Reshaping a minibinder against a Pontibacter lipocalin

The target is a lipocalin family protein from Pontibacter, or possibly one domain of it.

Target sequence: MKLTTIRSLLFALSILSFLTSCEKDEEDSELSRTELLTAETWNGDRILIGGQDAADYPGAANLVPDPKSLRITFNTDGTFTGQYTQNGQTIPASGNWELSEDEQTITGDFFGLASEAEIETLTTSNLNLTTTVQLPNFPFPLPAELRLVR

The site includes a largely hydrophobic target loop running from Leu135 to Pro141, followed by Leu142 and Pro143. Nearby are the target's Gly50, Tyr57 and an acidic strand bearing Glu118 and Glu120.

The starting minibinder has 86 residues: SLEKFKRRVRKFEKKMDENADKFRVIERRVERDEELNMIYVIYRLELPNGDIYHIEYEYDEKKDETYFYLEEYPSEEREREREREQ

The two are predicted to dock like this:
């Protein structure tokens, strides 16, 4: 057990090193994109439409899920499970997902908003996806970003 | 990257062209600011109700970053209605 890190000889400042070793600062650089995606459940943080938080658009609360409610787990067998809350109702989701050959795009189902998204950011703790969404008064789908964390 | 910026602009323009019967394009231009190392792609769209949307794709060549901005200018009728509701 790590609790017995014994005052081994050179530990005066290395207690601080021990604390920092609980921070996983190198693990992300060596994982494949599939390994990063499937490591654990992603939790929603923000939904941006046209570069702005969706909450800044009139009626957006009715058009997109609660950003903090988004949950999605990508499984290595090519399936996903997830859920989101919209208009006070929790909605489960499941299906299949796939990375494109160049690994820049994921197909699946993204909280009822899109079936395809581009990966803008992917680390051990951040997944930012770009896609498009339709606003009621705008004449065509607008760029959107889903920011997820874990 | 510049290729990602161009891809996003092309996707946006494709959607705009596919829906061209739903608005009027009152401005479309590309601007490069060599002092700031920025590329701007700018659109202004007018809807039948008179609302105008100003849209910009921006590429920061130095940071290798893409930005998207959208601003709505409500028509005079919608602005008067909004003021009455406040």

Its first helix and the face of its sheet surround the target loop, while its Arg7 and Arg8 pair with the glutamates. Every structure and binding outcome here comes from a prediction model, with nothing measured in an assay. Each step makes one or more replacements in the binder and is compared with the parent, the best design so far.

1. What does F12G/I55L/F68K/L70F do across the first helix and the sheet? Result: The variant is far less likely to bind, by the model, and has no reliable pose. In the parent, Phe12 rests against target Phe140 and Pro143, Ile55 against Phe138, Phe68 against Gly50 and Pro143, and Leu70 against Tyr57, Phe138 and Leu142. Removing one ring and exchanging another for a charge probably disrupts this nonpolar surface, though no single replacement can be blamed.

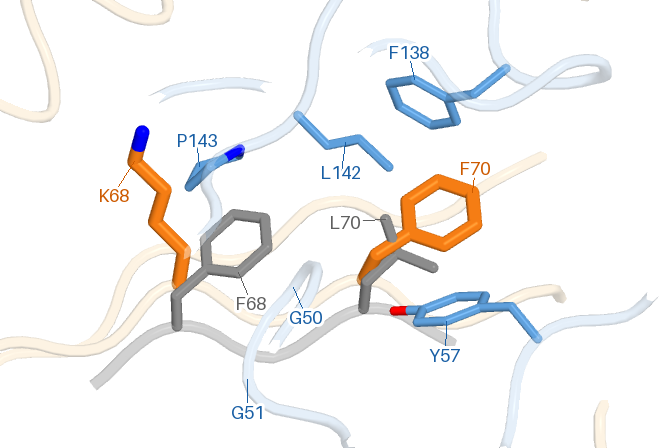
L70F and F68K laid onto the parent's pose near target Gly50, Tyr57, Phe138 and Pro143, with old side chains gray, new ones orange and target residues blue. Throughout, dashed lines are the polar contacts of just the one model drawn; some don't hold up in repeat predictions, and the text doesn't count them.

2. How does K15Q fare in the first helix? Result: It is predicted to bind much more tightly and becomes the parent. Lys15 lies against target Phe140, and Gln15 keeps that contact while adding Thr132. The binder shifts, bringing its Arg8 to target Gly51, Lys11 to Pro143 and Tyr53 to Pro139. A neutral amide may be easier to bury beside the hydrophobic loop than a charged amine.

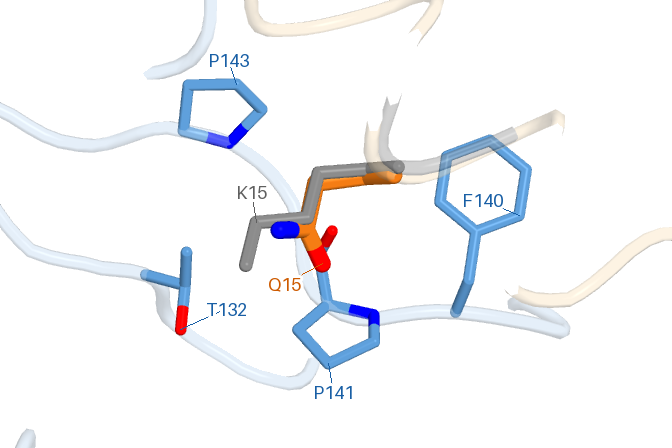
K15Q beside target Thr132, Phe140 and Pro143, with the old binder laid onto the new pose.

3. What about E65R, a charge reversal in the fourth strand? Result: This design ranks higher and is carried forward. Glu65 has no lasting contact with the target, whereas Arg65 forms a salt bridge with target Asp56. Binder Lys4 also pairs with Glu120, and Phe68 reaches Leu142. Offering a positive charge to an acidic neighbor is a plausible source of the gain.

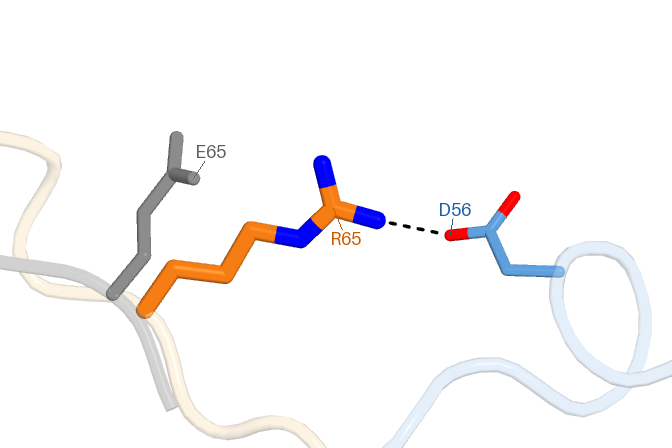
E65R and target Asp56.

4. What happens with E72I, farther along that strand? Result: The replacement is predicted to be deleterious. Unlike Glu72, which makes no persistent contact, Ile72 meets target Phe138. The binder moves, however: Arg7 and Arg8 gain salt bridges to the acidic strand, while Lys4 loses Glu120 and Arg8 leaves Gly51. These mixed changes do not clearly explain the decline.

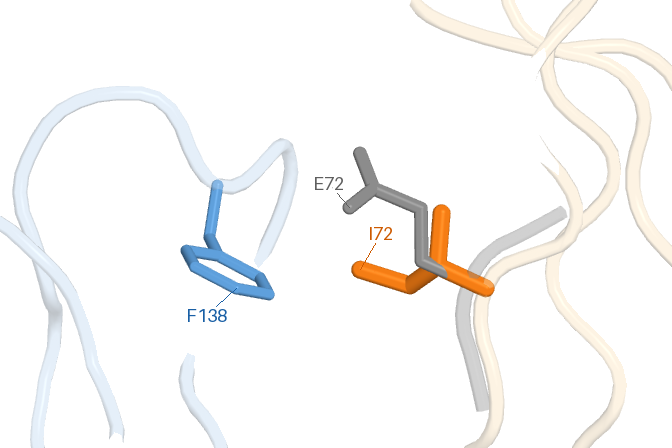
E72I near target Phe138, with the old binder laid onto the new pose.

5. How does R8S/I55V/R65L/R78S compare? Result: It ranks far lower. Ser8 only grazes target Gly50 and Gly51, giving up the salt bridge between Arg8 and Glu145, and Leu65 cannot pair with Asp56. Val55 still meets Phe138, while Ser78 loses a faint contact with Asn137. Binder Lys4 also parts from Glu120. The loss of charge pairing is a likely cause, although the replacements are not tested separately.

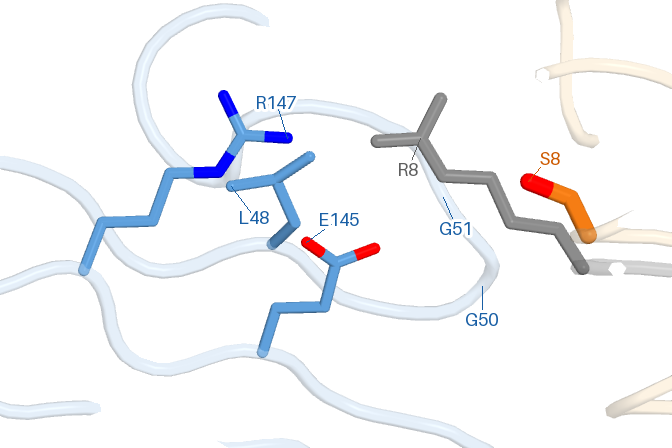
R8S near target Gly50, Gly51, Glu145 and Arg147.

6. What is the effect of K11Q in the first helix? Result: The model predicts weaker binding. Lys11 makes a salt bridge with target Glu118 and a hydrogen bond to Thr130, and lies against Pro143. Gln11 keeps only the proline contact. As the pose shifts, binder Lys4 and Arg65 lose their salt bridges too. The same exchange helps at position 15, but here the lysine has an acidic partner, which probably makes its charge worth keeping.

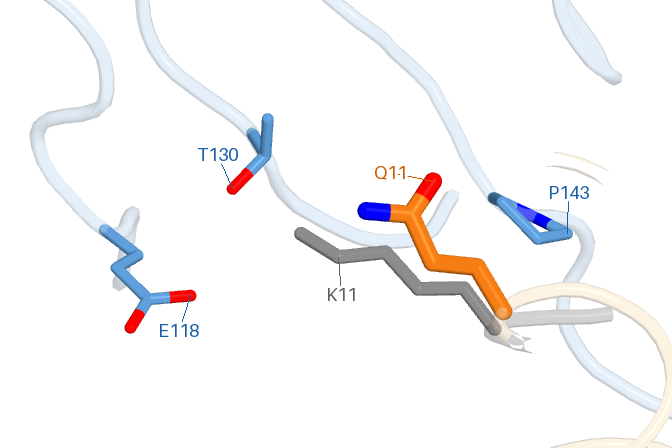
K11Q with target Glu118, Thr130 and Pro143.

7. Where does K4R/F23L/H54D/E72I land? Result: It is more likely to bind, by the model, and takes over as the parent. Lys4 pairs with target Glu120 but sits near the like-charged Arg147. In a shifted pose, Arg4 bridges Glu118 and Glu120 and hydrogen-bonds to Gln104 and the backbone of Ile119. Binder Arg7 gains Glu118, and Arg8 trades Glu145 for Glu118 and Glu120.

Leu23 touches target Pro139 and Phe140 more lightly than Phe23 does, position 54 stays out of steady contact, and Ile72 settles on target Tyr57. Arginine's broad hydrogen-bonding head is an appealing explanation, but the gain belongs to the whole set, which includes a replacement that ranks lower alone in step 4.

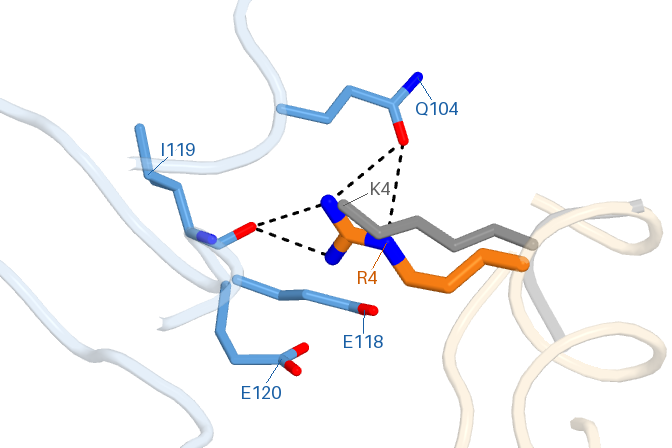
K4R among target Gln104, Glu118, Ile119 and Glu120, with the old binder laid onto the new pose.

8. What comes of F12S/Q15V/Y57M/L70E? Result: The combination is predicted to be strongly deleterious, and the model cannot place it with confidence. The parent's Phe12 and Gln15 lie against target Phe140, its own Tyr57 brushes Pro143, and its Leu70 meets the target's Tyr57. Putting serine and glutamate at nonpolar contacts may be the main cost.

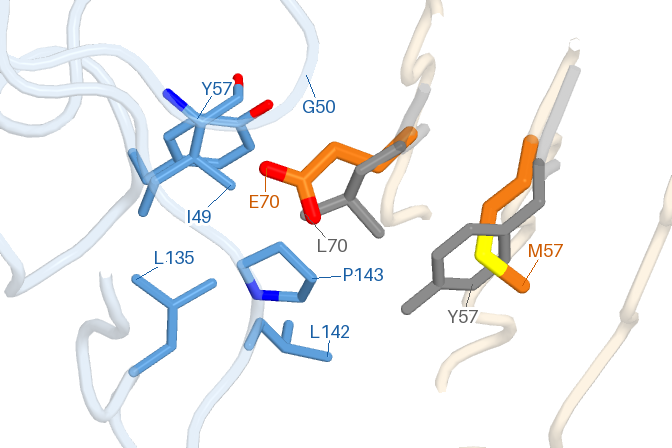
L70E and Y57M laid onto the parent's pose near target Ile49, Tyr57, Leu142 and Pro143.

9. And K22Y/L23W/Y53F/F68N, spanning a binder loop and the sheet? Result: This variant ranks much lower, with no dependable pose. In the parent, Lys22 and Leu23 border target Pro139, Tyr53 meets Phe138, and Phe68 covers Gly50 and Pro143. Larger rings could crowd the target loop, and asparagine could leave the Phe68 patch poorly covered, but these effects cannot be told apart.

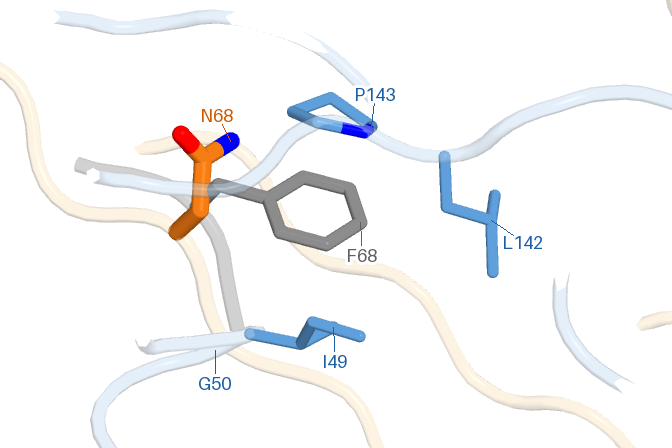
F68N laid onto the parent's pose near target Ile49, Gly50, Leu142 and Pro143.

10. What does L47F change in the second strand? Result: It is predicted to bind more weakly. Leu47 sits against target Asn137 and Phe138, while Phe47 contacts Phe138 and Pro139. Binder Ile55 gains a contact with Phe138 as well. The contacts offer no clear reason for the drop, though the rigid ring may fit less comfortably than leucine.

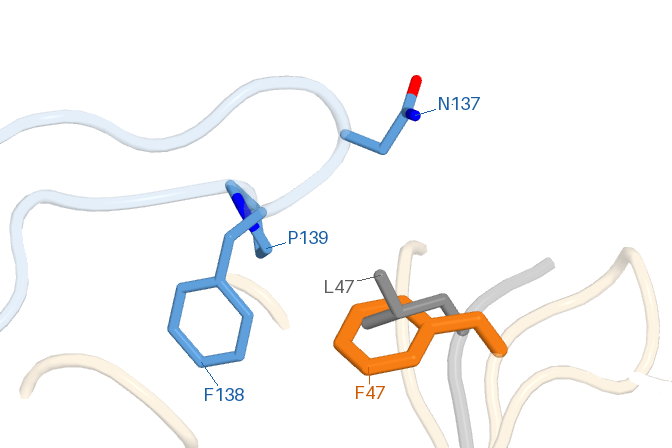
L47F beside target Asn137, Phe138 and Pro139.

11. How does the model treat R4K/R8K/Q15M/L47Y? Result: It finds the variant much less likely to bind and settles on no trustworthy pose. The replacements remove the arginines facing target Glu118 and Glu120, the amide beside Phe140 and the leucine against Asn137 and Phe138. Lysine preserves charge but offers fewer hydrogen-bonding options, and tyrosine puts a ring at position 47 again. Any of these changes might contribute.

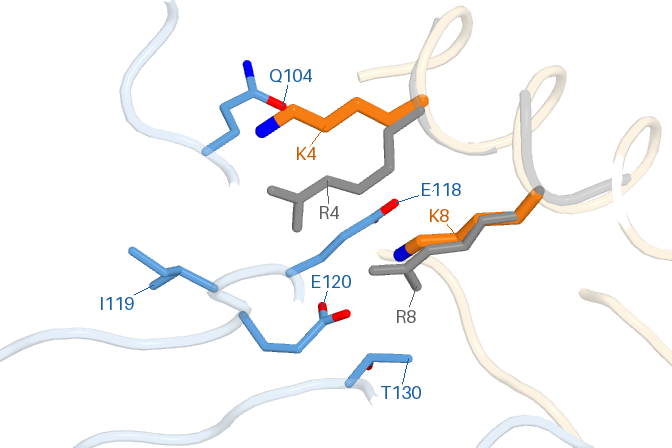
R4K and R8K laid onto the parent's pose near target Gln104, Glu118, Glu120 and Thr130.

12. What follows from R8I alone? Result: Predicted binding is far weaker. Arg8 bridges target Glu118 and Glu120 and leans on Thr130, whereas Ile8 holds no steady contact. The binder shifts, Arg4 loses its hydrogen bonds to Gln104 and Ile119, and Arg7 loses Glu118. This suggests that Arg8 helps hold the whole charged end of the helix in place.

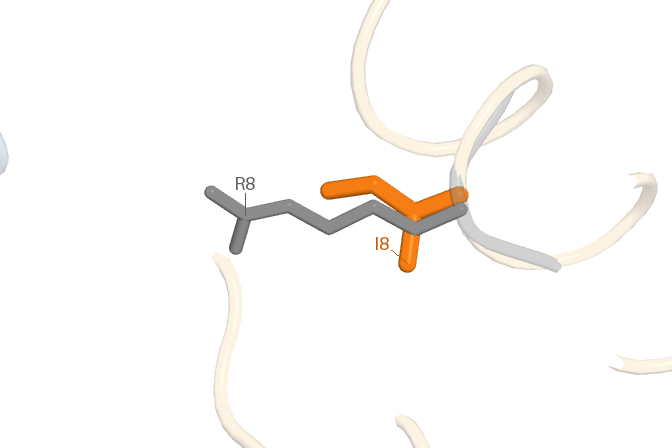
R8I with the old binder laid onto the new pose and no target residue close enough to draw.

13. How does L70F behave by itself in the fourth strand? Result: It is predicted to be neutral, so the parent stays. Leu70 contacts target Tyr57. In a shifted pose, Phe70 also reaches Ile49, Gly50, Leu135 and Leu142, and its backbone hydrogen-bonds to that of Gly50. Meanwhile binder Ile72 leaves target Tyr57, Arg8 leaves Thr130, and Arg65 approaches the like-charged Arg147. These costs may cancel the extra packing.

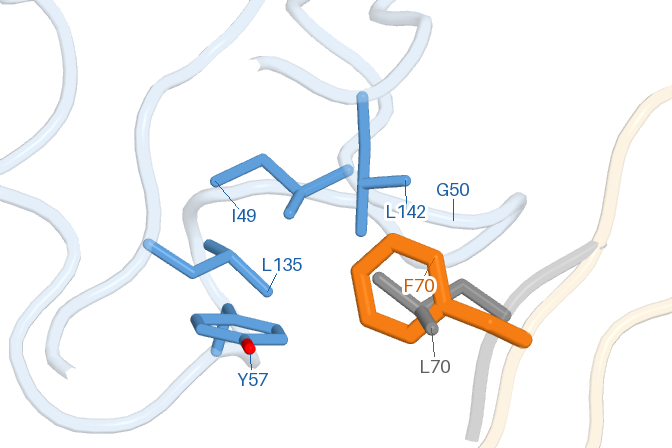
L70F among target Ile49, Gly50, Tyr57, Leu135 and Leu142, with the old binder laid onto the new pose.

14. What about L70E at the same position? Result: The design ranks far lower and cannot be placed reliably. The leucine that meets target Tyr57 becomes a carboxylate in largely nonpolar surroundings, where shedding water is probably costly. This replacement alone could account for the outcome of step 8.

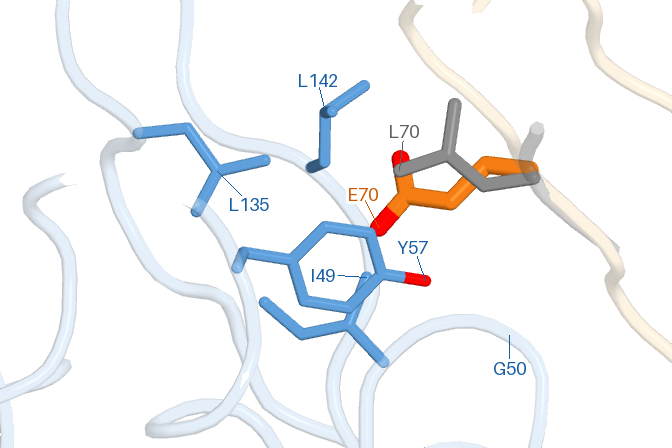
L70E laid onto the parent's pose near target Ile49, Tyr57, Leu135 and Leu142.

15. What does F12L do in the first helix? Result: The ranking is about the same, and the parent is retained. Leu12 lies against target Phe140 just as Phe12 does. With a shift in pose, binder Arg8 gains a hydrogen bond to Thr130 and Leu23 packs more closely on Phe140. Hydrophobic bulk seems sufficient here, even without a ring.

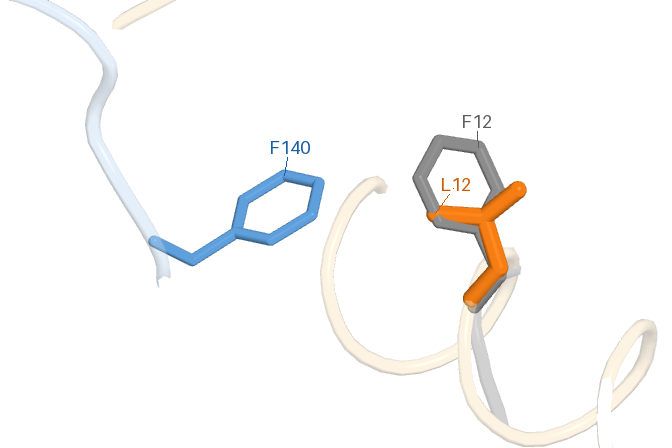
F12L beside target Phe140, with the old binder laid onto the new pose.

16. How does R7E/R8H/L47I/L70Y turn out? Result: It is far less likely to bind, by the model, and adopts a different pose. Glu7 loses the salt bridge to target Glu118, and His8 sits by Gly51 instead of the glutamates. Ile47 moves from Asn137 and Phe138 to Pro139, and Tyr70 meets Phe138 instead of target Tyr57. Losing positive charge opposite the acidic strand probably contributes, consistent with step 12.

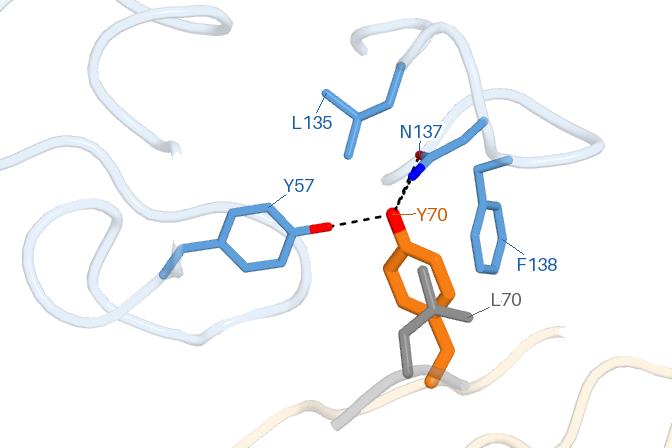
L70Y near target Tyr57, Leu135, Asn137 and Phe138, with the old binder laid onto the new pose.

The best design overall comes from step 7 and carries K4R/K15Q/F23L/H54D/E65R/E72I. It ranks far higher than the start, and its interface is predicted with confidence.

Final sequence: SLERFKRRVRKFEKQMDENADKLRVIERRVERDEELNMIYVIYRLELPNGDIYDIEYEYDEKKDRTYFYLEIYPSEEREREREREQ

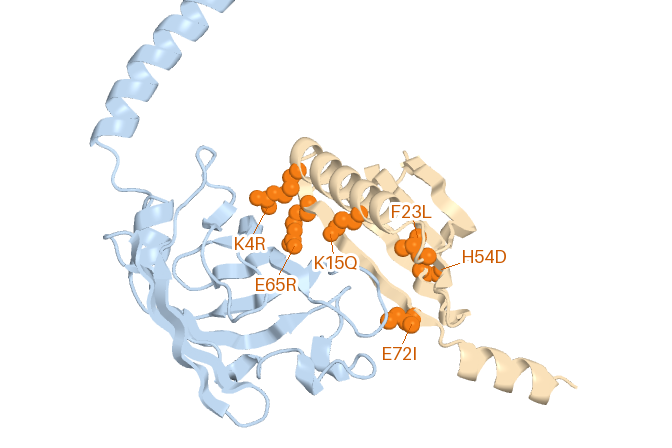
The whole final complex, with the target pale blue, the binder pale orange and side chains that differ from the start as orange spheres.

For this target, the predictions favor positive charge opposite Glu118 and Glu120, supplied by arginines at binder positions 4, 7 and 8, with the clearest evidence at 8. Lys11 and Arg65 are also favored where tested alone, although their salt bridges are not among the final design's steady contacts.

Around target Phe138, Pro139 and Phe140, the predictions favor a mostly uncharged surface: phenylalanine or leucine at binder position 12, glutamine over lysine at 15, and leucine over phenylalanine at 47. Binder Met16, Asn19, Lys22, Leu45 and Tyr53 complete the contacts with that loop. On the fourth strand, Phe68 covers target Gly50 and Pro143, position 70 accepts leucine or phenylalanine against target Tyr57, and the value of Ile72 appears to depend on the other replacements.

The predictions argue against stripping positive charge from the start of the first helix, placing an acid at position 70, or exchanging several hydrophobic contact residues for small or polar ones at once.